# Fitting a minibinder to a helix-and-strand surface

A site that combines a strand edge with helices poses two chemical problems at once. The strand's backbone needs hydrogen-bond partners in the right geometry, while the greasy side chains beside it need covering without stranding nearby polar groups. The target here was a Mor transcription activator domain-containing protein from Acinetobacter, and the binder was a 94-residue minibinder. All structures and outcomes below were computed, and none was measured.

Target sequence: MSQNVSQEIIDLLSKSGIIFTLTVPIPYGTTQINLDKNLVSEYVLDKYLALAKYYGVSKSEYVLWLQQNMSVICCGTTKQGKRCKKTVKDGNHVDIQQWIKMQGLVCELHESELK

Starting binder: DPDADDLQFVRSAESVDPAEARRAYRRLKRFLREAKREFERSGRDAAARFVDGFMAALDDSVEIDSDGVAFTFDETLNEKLRILLRAVEAYNRQ

Computed backbone of the complex, before any changes:
């Protein structure tokens, strides 16, 4: 099976003493991670899906986290009916796990305007 | 450069049994030669050429000795492997 070709190459490299590393973005910088050898083929095809699997999140969550500059954006709406763009309190530049936990929160302005 | 910080293949800092590493590397080379022949038989000449490119990079970058398998860090080796894996996965998806 052709899928077995890629994984066999990767497995034999690993057995020969190779690990697979990446430099990935984090809040305020970058870090290095070791990519599990079982994710290497996936990474070559769809890097954000493989990274999402590495972090245990969905691809859409991982991509949105990056698009929002790793920040939690208020779930409220403006008077004009547009999505609020303010950052939630303590939600500026947070890691992916914290970012997920904070989804659904509102900024201090919308919090103070609650009924 | 975002592409320059992509996947890298680095020698493990952890201990690896030298005899097992040498056997795995020899199996890798044999497997690559067999894969090249299969790609040629199936009309996948581009994939066969990428196998050749990766094997050449290995020959330039890897030494086998009593301590096991020594990889020299080599951006060319990293790039050749990425190209090969992408080509193989593209064929698998068809």
């Amino acid at each position: 099976m052709s899928q077995n070709v890629s994984q066999e190459i990767i497995d034999l490299l690993s057995k020969s003493g190779i690990i697979f590393t990446l430099t990935v973005p984090i809040p305020y910088g970058t870090t290095q991670i070791n990519l599990d050898k079982n994710l290497v083929s996936e990474y070559v095809l769809d890097k954000y899906l493989a990274l999402a699997k590495y972090y245990g999140v969905s691809k859409s969550e991982y991509v949105l986290w990056l698009q929002q500059n790793m920040s939690v954006i208020c779930c409220g709406t403006t008077k004009q009916g547009k999505r609020c763009k303010k950052t939630v309190k303590d939600g500026n530049h947070v890691d992916i796990q914290q970012w997920i936990k904070m989804q659904g929160l509102v900024c201090e302005l919308h919090e103070s305007e609650l009924k | 450069d975002p592409d320059a910080d992509d996947l890298q293949f680095v020698r493990s800092a952890e201990s690896v049994d030298p005899a097992e590493a040498r056997r795995a590397y020899r199996r890798l080379k044999r497997f690559l030669r067999e894969a090249k022949r299969e790609f040629e038989r199936s009309g996948r000449d581009a994939a066969a050429r990428f196998v050749d490119g990766f094997m050449a990079a290995l020959d330039d970058s890897v030494e086998i000795d009593s301590d096991g398998v020594a990889f020299t860090f080599d951006e060319t080796l990293n790039e050749k492997l990425r190209i090969l894996l992408r080509a193989v996965e593209a064929y698998n998806r068809q």

In the starting model, binder Q8, V10 and S12 paired with the backbone of target T21, I19 and G17. The binder's first and third helices lay against the target helices bearing I9 and V44. Each mutant was compared with the parent sequence, meaning the best design up to that point. Substitutions always refer to the binder.

## 1. D5E/D6E/N92Q

For D5E/D6E/N92Q, predicted binding was steady, and the parent sequence stayed. In the third helix, N92 had hydrogen-bonded to target S2, whereas the longer Q92 bonded to target N4 and the backbone of V5 and S6. The acidic loop residues at binder positions 5 and 6 made little contact at either length.

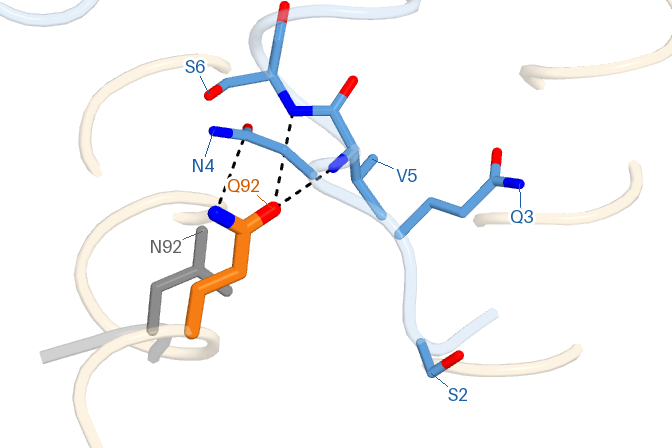
N92Q with target S2 through S6, showing the old side chain in gray, the new one in orange and target residues in blue. Dashes in these pictures mark polar contacts in a single prediction; the text goes by what most predictions agree on, which may be fewer bonds.

## 2. R22K/E89I/N92E

The predicted affinity of R22K/E89I/N92E improved, making it the parent sequence. I89 gave up glutamate's hydrogen bond to target S6 but packed against target S6, S41, V44 and L45. E92 bonded to target S6 and the backbone of V5 and S6. Those residues begin a helix, where exposed amide groups and the helix dipole suit a carboxylate. Position 22 stayed clear of the target, so the other two substitutions probably mattered more, though their shares could not be separated.

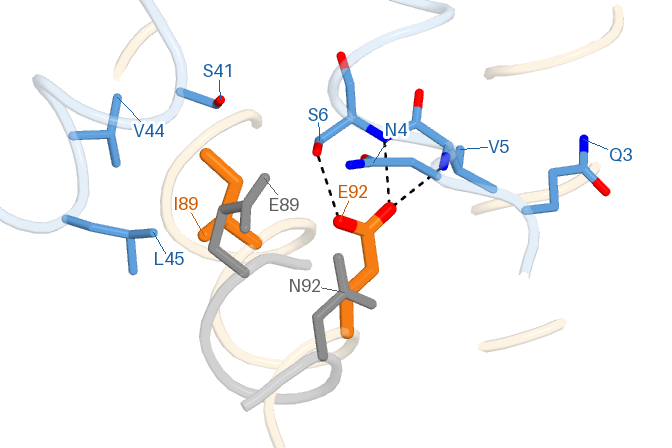
N92E and E89I with target N4, V5, S6, S41, V44 and L45.

## 3. V69T/L85W/V88L

Per the model, V69T/L85W/V88L probably lowered affinity sharply, and it was discarded. L85, in the third helix, had rested on target I10. W85 spread across to target S6, I9, V40, S41 and V44, while binder L81 lost target L13. L88 kept valine's partners, and T69 made no steady contact. The large indole may have wedged the helices apart despite its extra contacts.

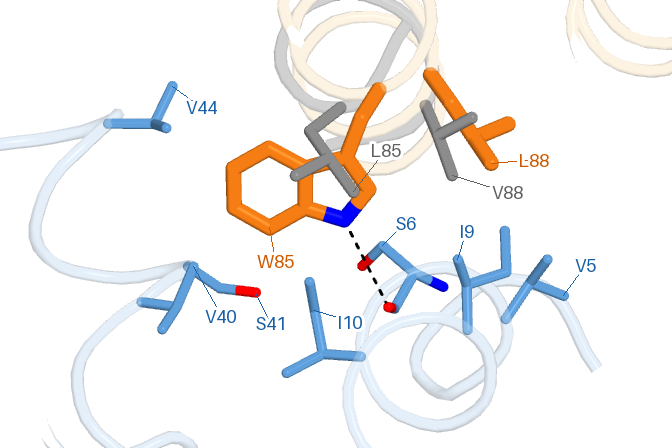
L85W and V88L with target V5, S6, I9, I10, V40, S41 and V44.

## 4. A4D/R11D/A21G

For A4D/R11D/A21G, modelled binding held level, leaving the parent sequence in place. Removing the methyl group of A21 loosened the first helix's contact with target S16, which binder A24 picked up. D4 made no steady contact, and D11 only grazed target G17 and I18, as arginine had. These side chains apparently contributed little in either form.

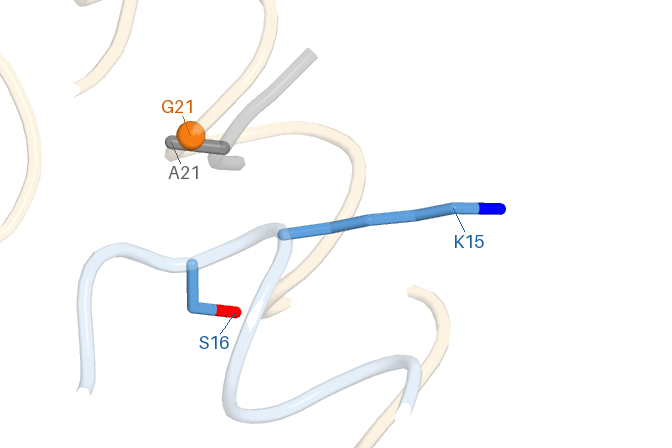
A21G with target K15 and S16.

## 5. F9L/V88L/E92M

Predicted affinity was compromised in F9L/V88L/E92M, which was set aside. The methionine side chain could not replace the hydrogen bonds of E92 to target V5 and S6, a plausible cause. On the binder's strand, L9 retained target I18 and F20 and added L13. L88 again kept the same partners, although its presence in both weakened mutants left it under suspicion.

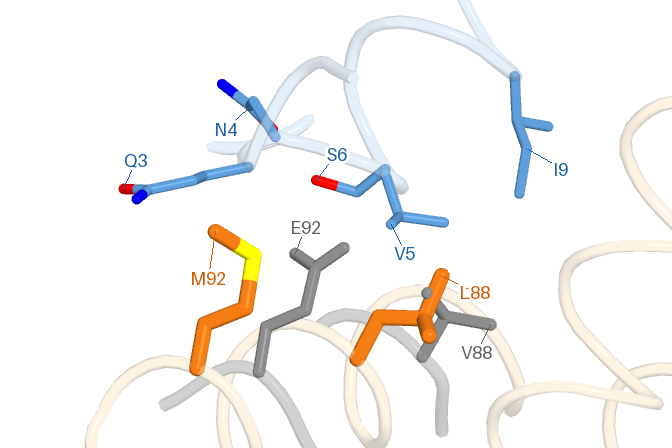
E92M and V88L with target Q3, N4, V5, S6 and I9.

## 6. R11Y/V16L/A24V

According to the model, R11Y/V16L/A24V probably did not alter affinity, and the parent sequence remained. Y11 settled against target G17 and I18, V24 extended alanine's contact from target K15 to S16, and L16 stayed marginal. However, binder A21 and Y25 lost their hold on target S16, so gains and losses may have cancelled.

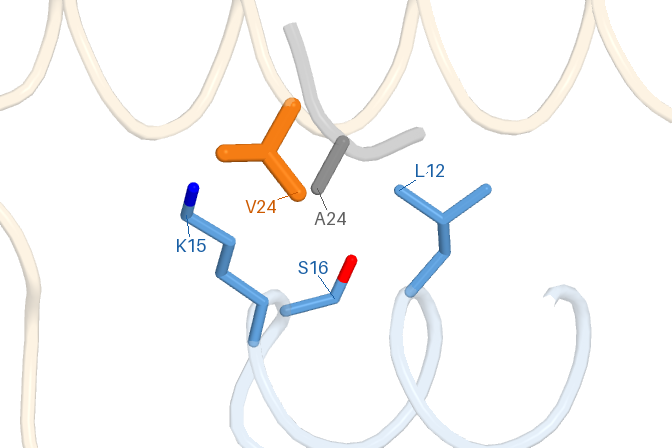
A24V with target L12, K15 and S16.

## 7. L7I/S12N/L28I

For L7I/S12N/L28I, computed binding was lower, so it was dropped. I7 kept target F20, L22 and Y43 and added V40, while N12 preserved the backbone bond to target G17. I28 held target L12 and L13 but lost I9, and binder Y25 lost its bond to target S16. Branching close to the backbone may have suited the first helix less well than leucine did.

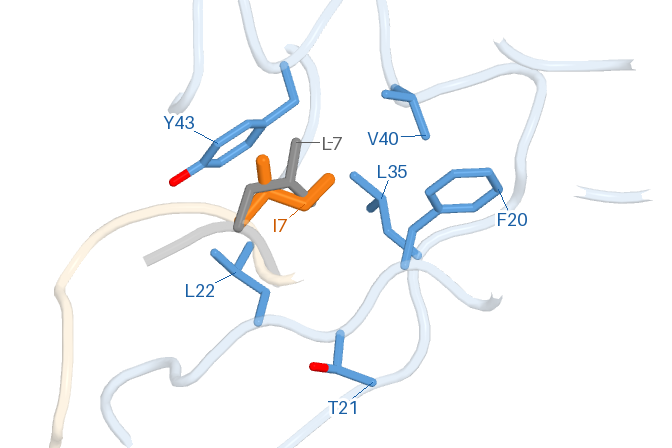
L7I with target F20, L22, V40 and Y43.

## 8. L28W/F31H/I89Y

Predicted affinity was severely compromised in L28W/F31H/I89Y, and the parent sequence stood. W28 retained only L13 of the target's I9, L12 and L13 patch, H31 lost target E8, and Y89 lost target S41 and V44. Rigid rings at 28 and 89 apparently fitted less well than the aliphatic side chains they replaced.

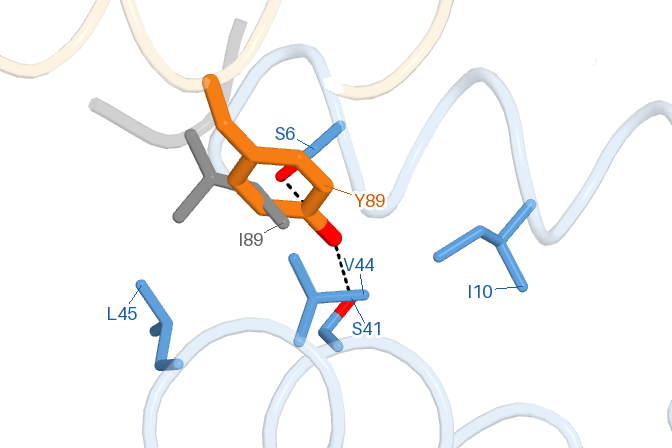
I89Y with target S6, S41, V44 and L45.

## 9. L7M/Y25Q/V88Y

The model indicated that L7M/Y25Q/V88Y probably lowered affinity, and it was not kept. M7 added target V40 and Y88 added target I9, but Q25 lost tyrosine's hydrogen bond to the backbone of target S16. That bond had also vanished in mutant 6 without a net penalty, so crowding at position 88 was another possible cause.

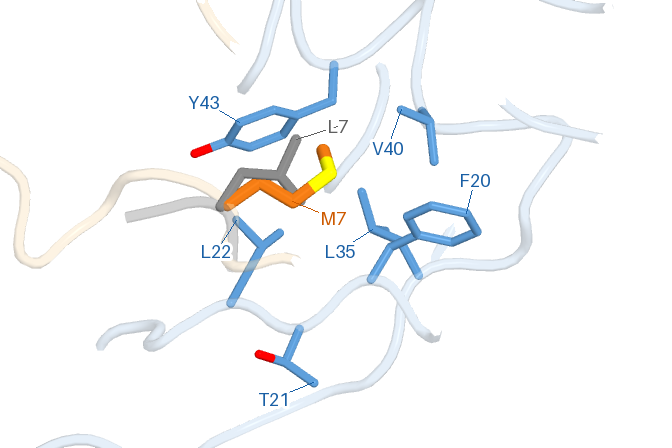
L7M with target F20, L22, V40 and Y43.

## 10. A4L/D5G/F73M

For A4L/D5G/F73M, predicted binding was higher, and it became the parent sequence. In the binder's N-terminal loop, A4 had only brushed target K47. L4 nestled among target P25, K47, Y48 and L51, a largely nonpolar cluster once lysine's hydrocarbon stem is included. Backbone hydrogen bonds formed from L4 to target K47 and from G5 to target Y43, perhaps helped by glycine's flexibility. M73 kept phenylalanine's contact with target I18. Anchoring the loop was the likeliest explanation, though no substitution was tested alone.

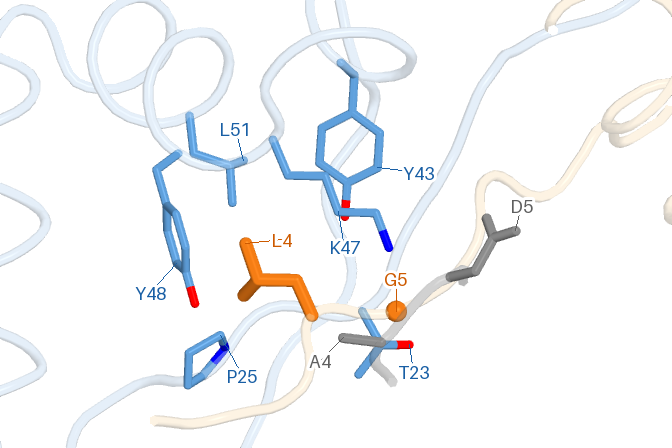
A4L and D5G with target P25, Y43, K47, Y48 and L51.

## 11. D6P/R11Y/R27E

Predicted affinity was essentially unaltered in D6P/R11Y/R27E, so the parent sequence stayed. E27 removed a positive charge near target K15 while still packing on target L12, and Y11 again covered target G17 and I18. P6 made little contact, but nearby L4 lost target P25 and its bond to K47 as G5 paired with target T23. The loop seemed to rearrange without net benefit.

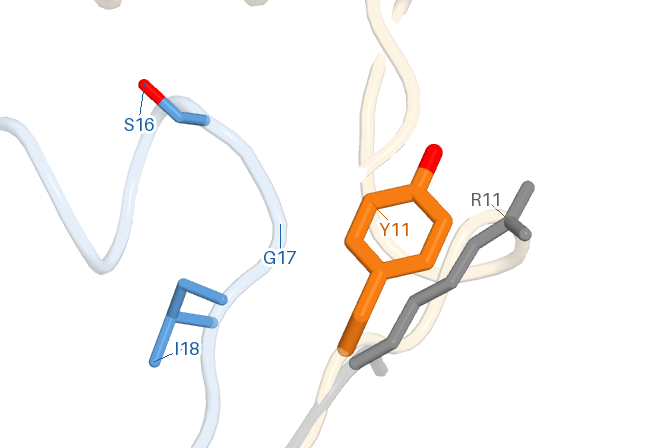
R11Y with target S16, G17 and I18.

## 12. S12W/V16W/E92Y

Per the model, S12W/V16W/E92Y probably lowered affinity greatly, and it was rejected. W12 packed on target I19 but lost the backbone bond to G17, shortening the strand pairing. Y92 lay against target M1 and V5 without glutamate's hydrogen bonds, and W16 found no steady partner. Nonpolar contact apparently could not compensate for losing polar anchors at both ends of the target's first helix.

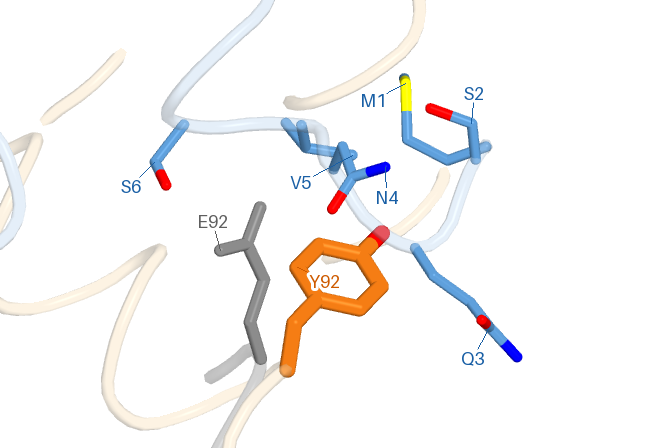
E92Y with target M1 through S6.

## 13. M73E/V88Q/R93W

For M73E/V88Q/R93W, modelled binding was much lower, and the parent sequence was retained. E73 left target I18, and Q88 traded packing on target V5 and S6 for a hydrogen bond to Q7. W93 touched target V5, whereas arginine had lain on L45. Polar groups at 73 and 88 probably suited their greasy surroundings poorly, and the distant L4 also lost target P25 and K47.

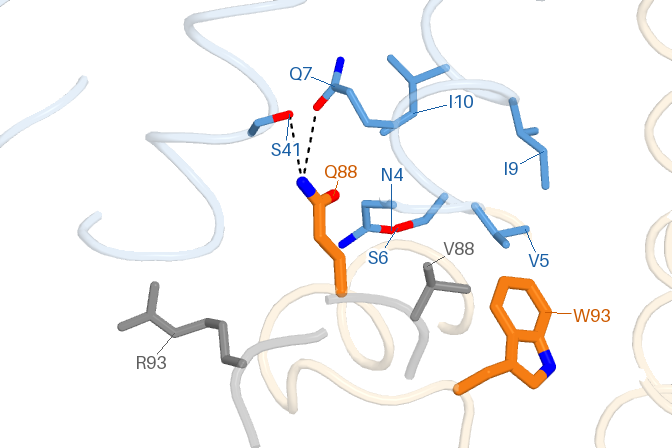
V88Q and R93W with target V5, S6, Q7 and S41.

## 14. P2K/V10F/F71W

The computed affinity of P2K/V10F/F71W was about the same, and it was not carried forward. F10 kept its backbone bond to target I19 and added packing on I19 and T21. W71 added target L13 and a hydrogen bond to the backbone of S16. Against this, binder Y25 lost its own bond to that backbone, and K2 lost proline's backbone bond to target Y48.

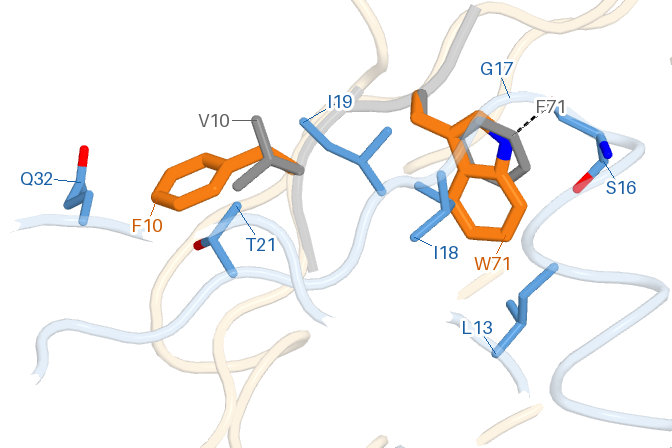
F71W and V10F with target L13, S16, I18, I19 and T21.

## 15. V10A/E34L/I89R

The model suggested that V10A/E34L/I89R probably lowered affinity substantially, so it was discarded. A10 preserved the strand pairing, and position 34 stayed away from the target. R89 formed a salt bridge with target E42 and bonded to the backbone of S41, but lost S6. Placing a charge beside target V44 and L45 may have been costly, and binder L4 also shifted, but the contacts did not clearly explain so large a drop.

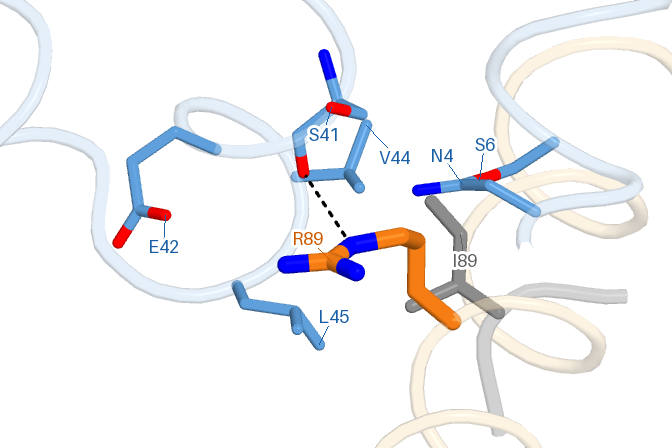
I89R with target S6, S41, E42, V44 and L45.

## 16. L4N/F71Y/R93G

For L4N/F71Y/R93G, predicted binding was lower, and the parent sequence stayed. The small, polar N4 of the binder abandoned target P25, K47, Y48 and L51, and G93 lost target L45. Y71 added a hydrogen bond to target S16 as binder Y25 lost one. The result was consistent with a useful leucine anchor at position 4, without isolating it.

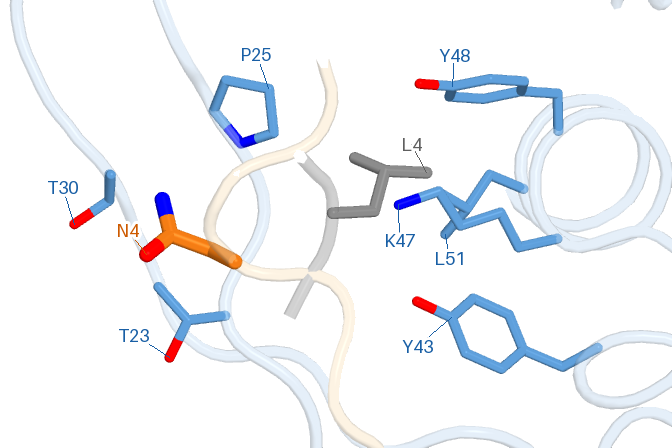
L4N with target T23, P25, K47, Y48 and L51.

## What the target favored

The best design was mutant 10, carrying A4L/D5G/R22K/F73M/E89I/N92E. Its interface was modelled with confidence, and its predicted binding was far better than that of the starting binder.

Final binder: DPDLGDLQFVRSAESVDPAEAKRAYRRLKRFLREAKREFERSGRDAAARFVDGFMAALDDSVEIDSDGVAFTMDETLNEKLRILLRAVIAYERQ

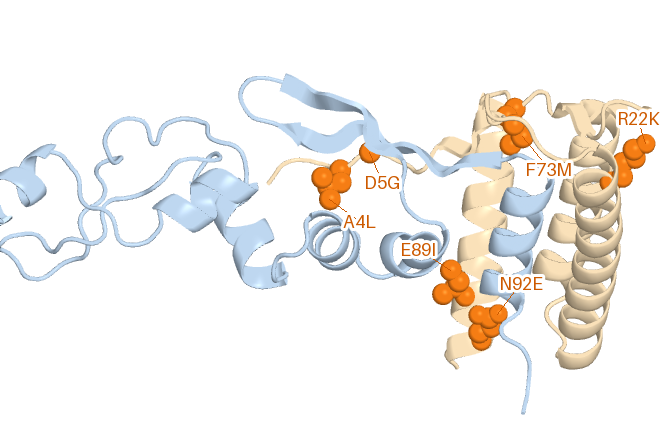
The whole final complex, with the target in pale blue, the binder in pale orange and side chains differing from the start as orange spheres.

The predictions favored backbone pairing from binder positions 8, 10 and 12, flanked by nonpolar packing from L7 and F9. They favored leucine at 4 for the target's P25, K47, Y48 and L51 cluster, with glycine next to it. Moderately sized aliphatic residues suited the helical surface: L28 on target I9, L12 and L13, L85 on I10, V88 on V5, and I89 on V44 and L45. Target I18 was best covered by nonpolar residues at binder 71 and 73, and the start of the target's first helix by glutamate at binder 92.

Since substitutions came in groups, the warnings are inferences too. The predictions argued against large rings at binder 12, 28, 85, 88 and 89, polar or charged groups at 4, 73, 88 and 89, and side chains at 92 that gave up its hydrogen bonds. Added contacts often brought no predicted gain when existing ones were displaced.